Engineer: The binder is a nanobody, numbered here straight along its chain. The two starting sequences are as follows.

Target, a Sel1 repeat family protein from Delftia, possibly one domain of it: MNRDKQKKAMRKRYLARINLEAACNAQDSGCLDHAIELYALAAKFGSVEAMVNLGNLYSDSRGKKRNLLAKKLYKDAYKKGCAYGATALGCQYRIEGDLNAARIWFKRALKYGDLWAGDYLVEISPPISSNSFK

Starting nanobody, our first template: QVQLVETGGGLVQPGGSLRLSCTASGFRFEYYAMTWYRQAPGKQRELVAVISSSGSRTNYTDSVRGRFTISRDNTKNMVYLQMNSLKPEDTAVYYCNVHPFISWGQGTQVTVSS

Modelled complex:
Amino acid sequence: MNRDKQKKAMRKRYLARINLEAACNAQDSGCLDHAIELYALAAKFGSVEAMVNLGNLYSDSRGKKRNLLAKKLYKDAYKKGCAYGATALGCQYRIEGDLNAARIWFKRALKYGDLWAGDYLVEISPPISSNSFK
Amino acid sequence: QVQLVETGGGLVQPGGSLRLSCTASGFRFEYYAMTWYRQAPGKQRELVAVISSSGSRTNYTDSVRGRFTISRDNTKNMVYLQMNSLKPEDTAVYYCNVHPFISWGQGTQVTVSS
Repeated sequence: MNRDKQKKAMRKRYLARINLEAACNAQDSGCLDHAIELYALAAKFGSVEAMVNLGNLYSDSRGKKRNLLAKKLYKDAYKKGCAYGATALGCQYRIEGDLNAARIWFKRALKYGDLWAGDYLVEISPPISSNSFK
Repeated sequence: QVQLVETGGGLVQPGGSLRLSCTASGFRFEYYAMTWYRQAPGKQRELVAVISSSGSRTNYTDSVRGRFTISRDNTKNMVYLQMNSLKPEDTAVYYCNVHPFISWGQGTQVTVSS
């Protein structure tokens, strides 16, 4: 990669970071529409954290269309190597009651290095008393 | 929308105690693990404690293990950090957060000085 391409890549990472920070600040201030715009911009510049956070803003009881958008954003983050995307997708499937899909995605998150996905797996597994050693 | 409000910080002498609280709203709190982070002046933000979505599993960074206790109340959408035997090295802004999401707001200042 030549020097000009390295400078462009560094600027893109910088823009991803500053827009992610601004999005978090806007969300904390209750400026939801502005936070959505800033997360989308950070995601465009490659912020996988912004993909996950934007998905969270779309997820849950905001409607089926927004839940599909959330799952797509989480999956896109996962495809870019973000274990937290897989964890978030597992949480969304768990909320929707699809525990089989939730387990699949938590296992993927654990494999990609989110060690806390193991605790999510335990919490949605059947209560197997044979392994509790009571 | 996800909202997290940290309270309970303050000024305390070495050896003292504080209890931090985090009020959560705008999401299905009972489905998510919760974390406490802290950031001291001039340092990177570091994980302090984590609690599973049911509250049954916890973990801590080594420097606070045995002194700090994370807990949660899923009926009140609250996360707590009980901080005992406080040291000047614990001085930082403390933040709660939703695993696996990242959102860095105001936090609550903890200052431990003689």

Engineer: Where does the nanobody sit?

Analyst: Mostly on the target's helices. In the starting model, CDR1 lies near target Arg94, Ile95 and Tyr120. CDR2 faces target Trp116, Asp119 and Glu123, and CDR3 reaches target Tyr84, Ala88, Val52 and Asn56. So the surface mixes greasy patches, aromatic rings and acidic side chains. All of this is computed: the structures are models, and each outcome is a forecast of how binding shifts, with no laboratory measurement behind it.

Engineer: The first candidate is Pro100Val, in CDR3. The proline lies against target Tyr84, Thr87 and Ala88. What's the binding verdict?

Analyst: Unfavorable: much weaker predicted binding, so the template stays. Val100 still touches target Thr87 and Ala88 but loses Tyr84. Nearby, binder His99 loses its backbone hydrogen bond to target Tyr120. Proline is the more rigid residue, so a likely reason is that valine holds this part of the loop less firmly.

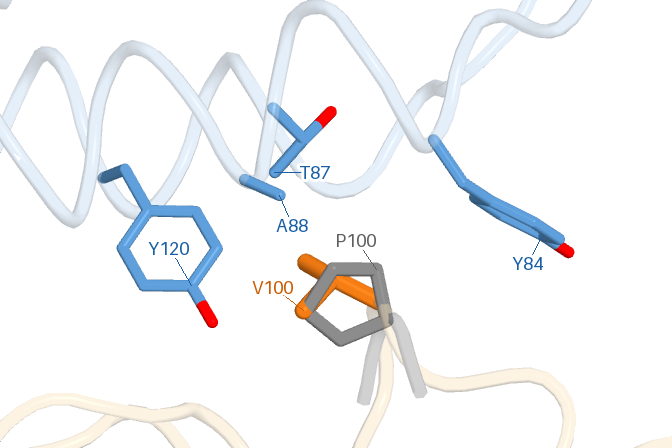
Pro100Val with target Tyr84, Thr87, Ala88 and Tyr120; the old side chain is gray, the new one orange and the target's residues blue. These views use one predicted model apiece and draw its polar contacts as dashes; the discussion ignores those that don't recur across predictions.

Engineer: Next is a pair, Tyr31Asp + Ser54Ile. Tyr31, in CDR1, packs against target Arg94 and Ile95, while Ser54, in CDR2, hydrogen-bonds to target Glu123. Is it an improvement over the template?

Analyst: No, it's a step backward in the predictions, and the template is unchanged. Asp31 makes a backbone hydrogen bond to target Arg94 but no longer packs on Ile95. Ile54 has almost no contact with Glu123, and its hydrogen bonds are gone. An oily side chain can't replace serine's polar link to an acid, which may be part of the cause, but the pair doesn't show how much each substitution contributes.

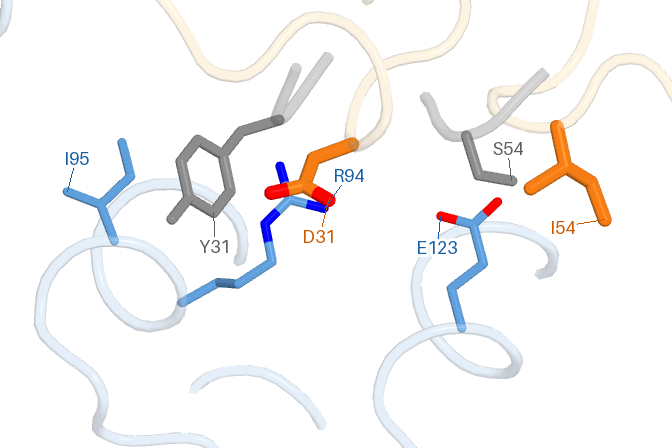
Tyr31Asp and Ser54Ile with target Arg94, Ile95 and Glu123.

Engineer: Phe101Tyr adds just a hydroxyl to a CDR3 ring that packs on target Val52, Asn56 and Tyr74. How would you categorise it?

Analyst: Affinity-reducing, by prediction, so Phe101 stays. Tyr101 keeps only the contact with target Asn56, losing Val52 and Tyr74. The added polar group probably sits poorly beside the greasy valine, and it finds no new partner in the model.

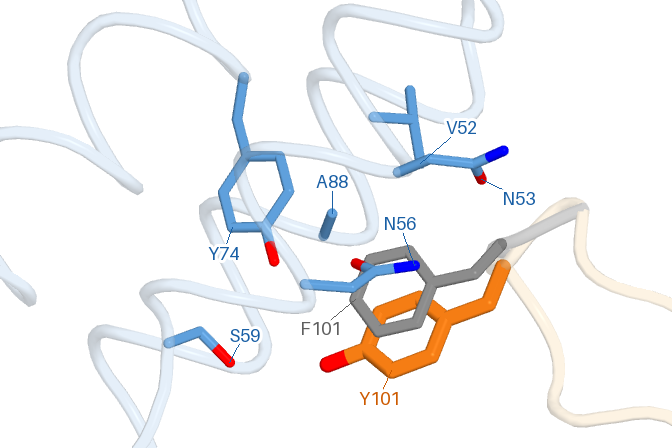
Phe101Tyr with target Val52, Asn53, Asn56, Ser59, Tyr74 and Ala88.

Engineer: Ser53His is in CDR2. The serine hydrogen-bonds to target Arg94 and Glu123, and its backbone also bonds to Glu123. Any binding penalty?

Analyst: Yes, a large predicted penalty, and the template holds. His53 keeps side-chain hydrogen bonds to both target residues and packs on them too, but the backbone bond to Glu123 is lost, as is the one from neighboring Ser54. The bulkier ring may push this stretch of CDR2 out of place, though that is only an inference.

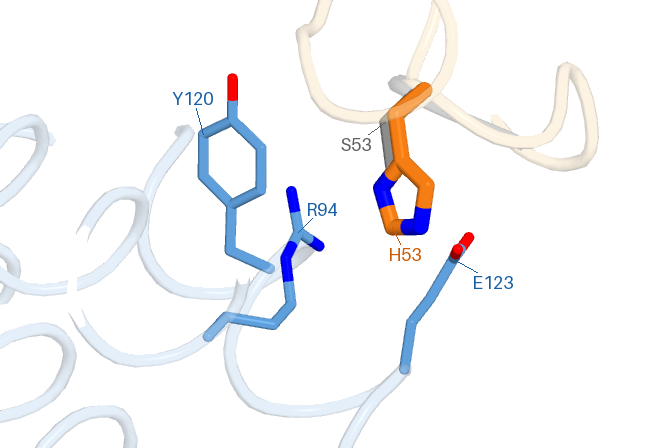
Ser53His with target Arg94, Tyr120 and Glu123.

Engineer: Now Ala33Ile, in CDR1. The alanine's only listed contact is a backbone hydrogen bond to target Tyr120. What's the verdict?

Analyst: Favorable: stronger predicted binding. Ile33 keeps that backbone bond, and its side chain now packs on target Trp116 and Tyr120. The larger greasy side chain plausibly covers aromatic surface that alanine leaves bare. Some contacts elsewhere are lost, including Phe101 with target Val52, but the forecast still improves. Ala33Ile joins the template.

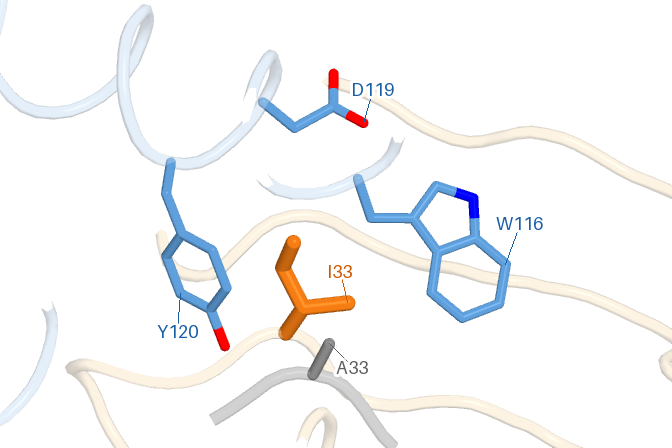
Ala33Ile with target Trp116, Asp119 and Tyr120.

Engineer: On that new template, the candidate is Arg57Leu + Ile102Phe. Arg57, in CDR2, has a salt bridge with target Asp119 and packs on Val122. Ile102, in CDR3, packs on target Glu49, Val52 and Tyr84. Is this better than the template?

Analyst: Yes, a predicted improvement, and both substitutions are carried forward. Leu57 gives up the salt bridge but packs on target Asp119 and Val122. Phe102 keeps all three of isoleucine's contacts and adds a backbone hydrogen bond to target Asn53. More greasy and aromatic surface at the interface may explain the gain, but the two changes came together, so neither can claim it alone.

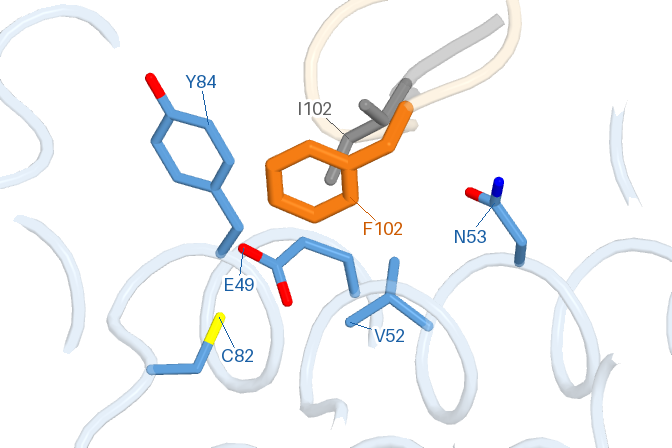
Ile102Phe with target Glu49, Val52, Asn53, Cys82 and Tyr84.

Engineer: Tyr32Lys + Phe102Asn replaces two rings with polar side chains. Tyr32, in CDR1, packs on target Cys91 and Ile95, and Phe102 has the contacts you just described. Which category?

Analyst: Affinity-reducing, and strongly so in the predictions; both substitutions are dropped. The model doesn't place this candidate reliably, so there are no new contacts to interpret. Losing two aromatic side chains from greasy surroundings is a reasonable suspect, with the blame impossible to divide.

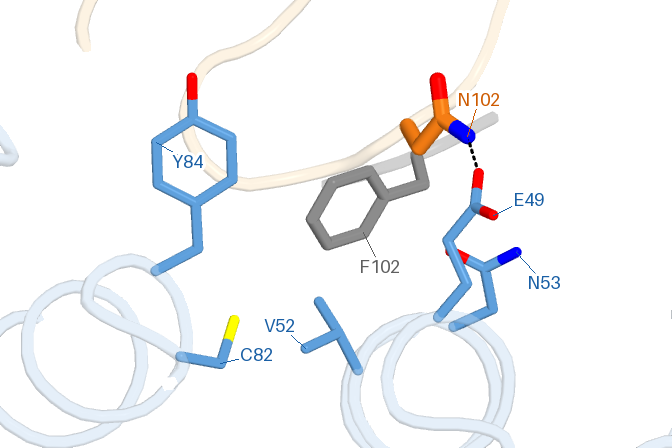
Phe102Asn with target Glu49, Val52, Asn53, Cys82 and Tyr84.

Engineer: Tyr32Val takes the CDR1 position by itself and keeps it greasy, but without a ring. Any penalty?

Analyst: Yes, a heavy one is predicted, and Tyr32 remains. Val32 loses target Cys91 and Ile95 and makes only slight contact with Tyr120. Valine is probably too small to fill the space the ring occupied.

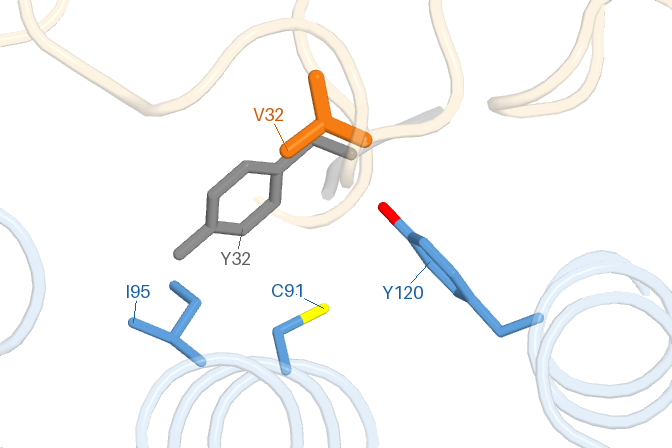
Tyr32Val with target Cys91, Ile95 and Tyr120.

Engineer: Back to CDR2 with Ser53Thr, which adds one methyl group and keeps the hydroxyl. What's the verdict?

Analyst: Indifferent: no real change in predicted binding, so the template keeps serine. Thr53 retains the hydrogen bonds to target Arg94 and Glu123, including the backbone one, and also packs on Tyr120. Meanwhile, binder Tyr31 loses its backbone bond to Arg94. The small, neutral, polar character is preserved, which fits the flat result.

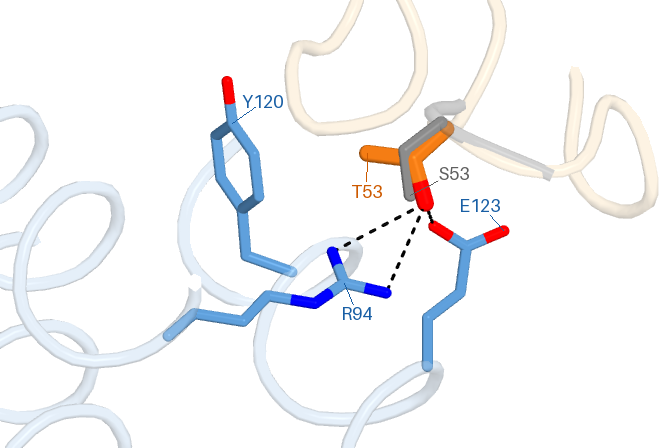
Ser53Thr with target Arg94, Tyr120 and Glu123.

Engineer: Phe101Arg puts a positive charge where Phe101 packs on target Val52, Asn56 and Tyr74. Does it improve on the template?

Analyst: Yes, an improvement is predicted, and Phe101Arg is carried forward. Arg101 gives up Val52 and Tyr74, keeps Asn56 and forms a salt bridge with target Asp60. That charge pairing is the likely benefit; tyrosine lost the same two contacts here without gaining a partner. There is a cost nearby, as Phe102 loses its backbone hydrogen bond to Asn53.

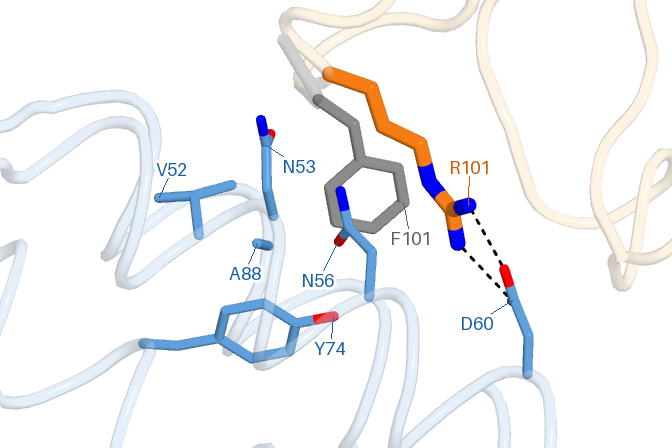
Phe101Arg with target Val52, Asn53, Asn56, Asp60, Tyr74 and Ala88.

Engineer: With Arg101 in the template, Tyr32Phe removes only the hydroxyl from the CDR1 ring. How do you categorise that?

Analyst: Affinity-neutral in the predictions, so Tyr32 stays. Phe32 packs on the same target residues, Cys91 and Ile95. The ring seems to matter here, and the hydroxyl adds little.

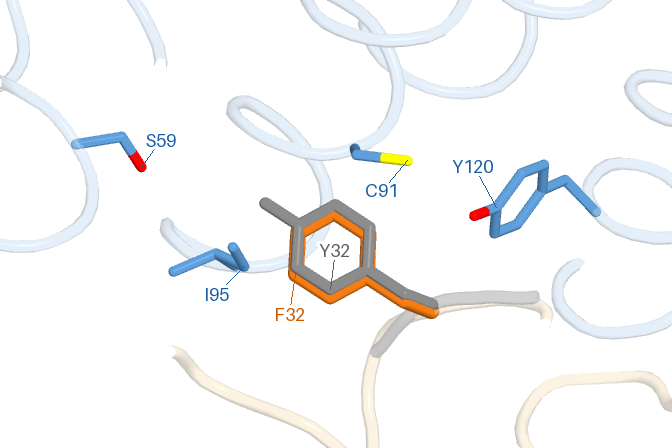
Tyr32Phe with target Ser59, Cys91, Ile95 and Tyr120.

Engineer: Tyr32Gln does the opposite: it removes the ring but keeps a polar end. Any binding penalty?

Analyst: Yes, a large one by prediction, and the substitution is rejected. Gln32 gains a hydrogen bond to target Tyr120 but loses its packing on Cys91 and Ile95. One polar contact apparently doesn't repay the lost aromatic surface.

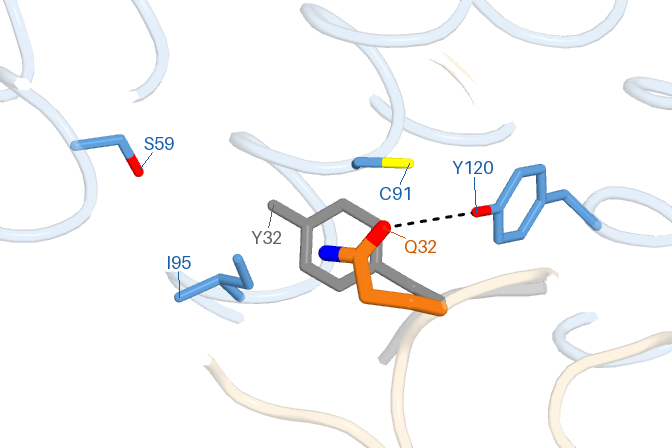
Tyr32Gln with target Ser59, Cys91, Ile95 and Tyr120.

Engineer: If a ring is what counts, Tyr32Trp offers a bigger one. What's the verdict?

Analyst: Unfavorable: weaker predicted binding, though the drop is smaller than with valine or glutamine. Tyr32 stays in the template. Trp32 still packs on target Cys91 and Ile95, so the listed contacts don't explain the loss. The larger ring may simply fit less comfortably.

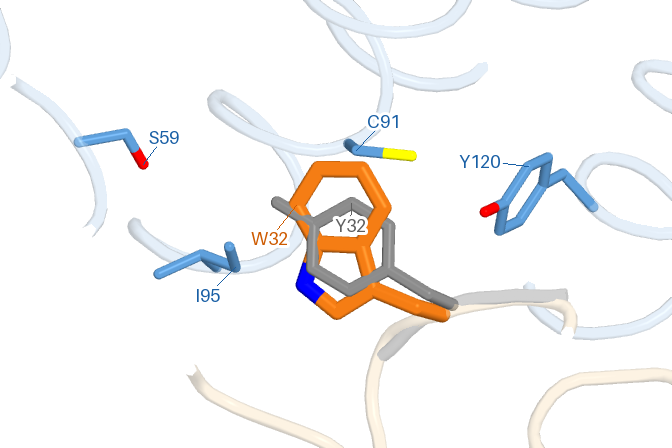
Tyr32Trp with target Ser59, Cys91, Ile95 and Tyr120.

Engineer: Next, Ser53Arg + His99Tyr. Ser53 still bonds to target Arg94 and Glu123. His99, in CDR3, hydrogen-bonds to target Tyr84 and Asp114, packs on both and on Trp116, and has a backbone bond to Tyr120. Is the pair an improvement?

Analyst: No, it's a big step backward in the forecast, and the template is unchanged. The modelled placement is too uncertain to read new contacts from. Arg53 would bring positive charge close to target Arg94, a plausible problem, but the candidate can't separate that from the loss of His99.

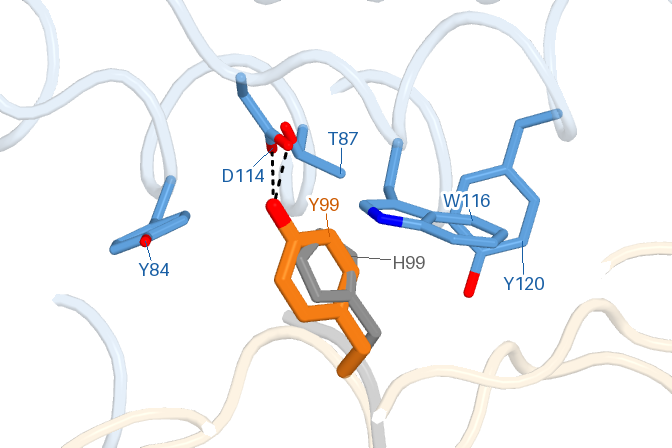
His99Tyr with target Tyr84, Asp114, Trp116 and Tyr120, along with Thr87.

Engineer: Ser53Lys tests a positive charge at that CDR2 position alone, with target Arg94 on one side and Glu123 on the other. Which category?

Analyst: Affinity-reducing, with a large predicted drop, so Ser53 remains. Lys53 does form a salt bridge with target Glu123 and packs on Asp119, Tyr120 and Glu123. However, it sits near the like charge of Arg94, and serine's hydrogen bonds to Arg94 and Glu123 are gone. Repulsion from Arg94 may outweigh the new attraction.

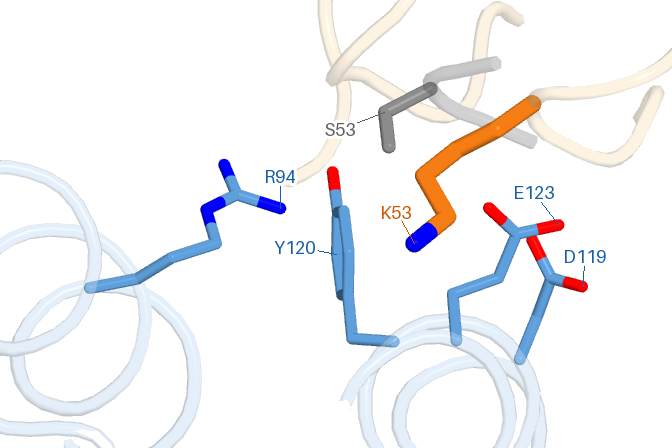
Ser53Lys with target Arg94, Asp119, Tyr120 and Glu123.

Engineer: Tyr31Phe + Tyr32Glu changes two CDR1 neighbors. Tyr31 packs on target Arg94 and Ile95, with a backbone bond to Arg94; Tyr32 packs on Cys91 and Ile95. Any penalty?

Analyst: Yes, a severe one is predicted, and neither substitution is kept. Again the model gives no dependable position for the new side chains. A charged glutamate in place of the Tyr32 ring suits greasy surroundings badly, which is the likelier trouble, but the pair doesn't prove it.

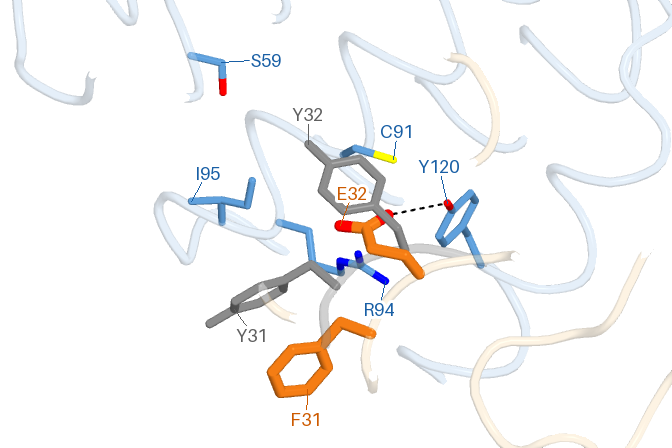
Tyr31Phe and Tyr32Glu with target Ser59, Cys91, Arg94, Ile95 and Tyr120.

Engineer: Tyr31Thr shrinks the first of those two on its own. What's the verdict?

Analyst: Indifferent: predicted binding is about the same, and the template keeps Tyr31. Thr31 preserves the backbone hydrogen bond to target Arg94 and the packing on Ile95, losing only the packing on Arg94. A full ring therefore seems unnecessary at this position.

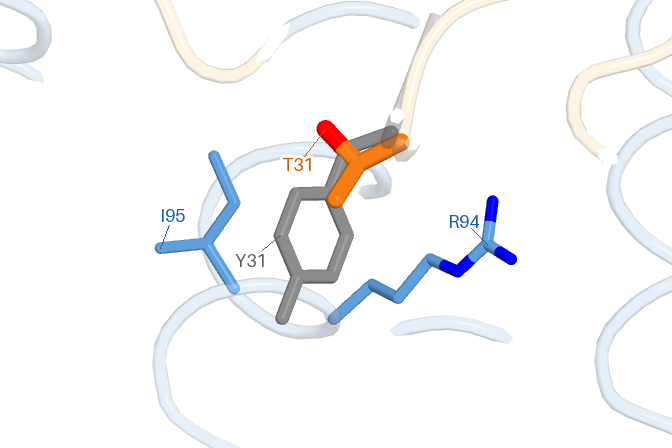
Tyr31Thr with target Arg94 and Ile95.

Engineer: Ser53Tyr puts a large, neutral ring in CDR2, where serine bonds to target Arg94 and Glu123. Does it beat the template?

Analyst: No, it's on par in the predictions, so serine stays. Tyr53 packs on target Arg94, Tyr120 and Glu123, keeps the backbone bond to Glu123, and its side chain hydrogen-bonds to the backbone of Glu123 and Ile124. These new contacts appear to make up for the serine's lost ones. Size alone, then, isn't what rules a residue out here.

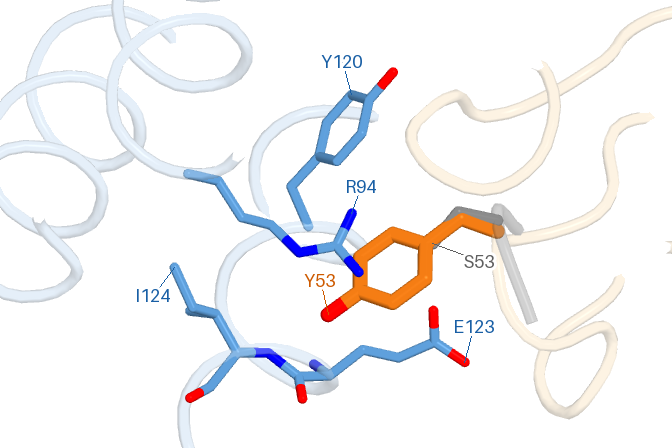
Ser53Tyr with target Arg94, Tyr120, Glu123 and Ile124.

Engineer: Which design is the overall best, then?

Analyst: The template that carries Ala33Ile, Arg57Leu, Phe101Arg and Ile102Phe. Its predicted binding is far better than the starting design's, and its interface is modelled with confidence. Whether it binds in reality is unknown.

Final nanobody: QVQLVETGGGLVQPGGSLRLSCTASGFRFEYYIMTWYRQAPGKQRELVAVISSSGSLTNYTDSVRGRFTISRDNTKNMVYLQMNSLKPEDTAVYYCNVHPRFSWGQGTQVTVSS

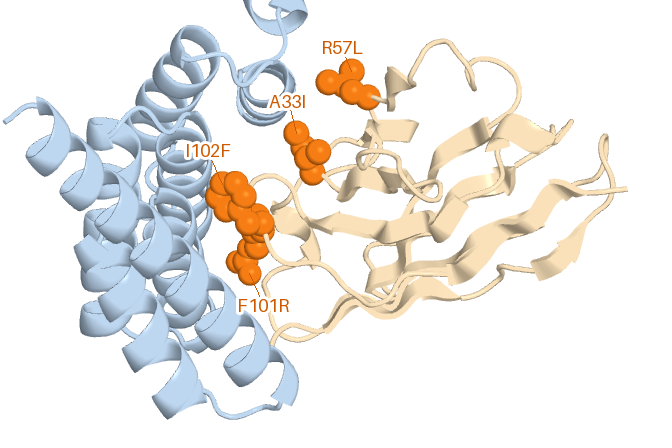
The whole final complex, with the target pale blue, the binder pale orange and the side chains that differ from the start shown as orange spheres.

Engineer: What does this target want from a binder?

Analyst: The predictions favor a tyrosine or phenylalanine at position 32, against target Cys91 and Ile95. Tryptophan is worse there, and valine or glutamine much worse. Position 33 favors a greasy side chain larger than alanine, to cover target Trp116 and Tyr120.

In CDR3, keep Pro100, since valine costs a lot. Position 101 favors arginine, which can pair with target Asp60; tyrosine in place of the original phenylalanine does worse.

Engineer: And position 53?

Analyst: It favors a neutral side chain that can hydrogen-bond: serine, threonine and tyrosine come out level. Avoid lysine and histidine, and be wary of arginine, which was tried only alongside a change at His99. Position 31 is more forgiving, as threonine matches tyrosine.

Some advice stays tentative because substitutions came in pairs. Leu57 and Phe102 are favored together, next to target Val122 and Val52 respectively, but their shares are unknown. Keeping His99, and keeping Ser54 near target Glu123, is the cautious choice, as each was changed only within a losing pair. Overall, the forecasts reward greasy or aromatic cover over the target's greasy patches, and a positive charge where an acid is free to meet it, not beside Arg94.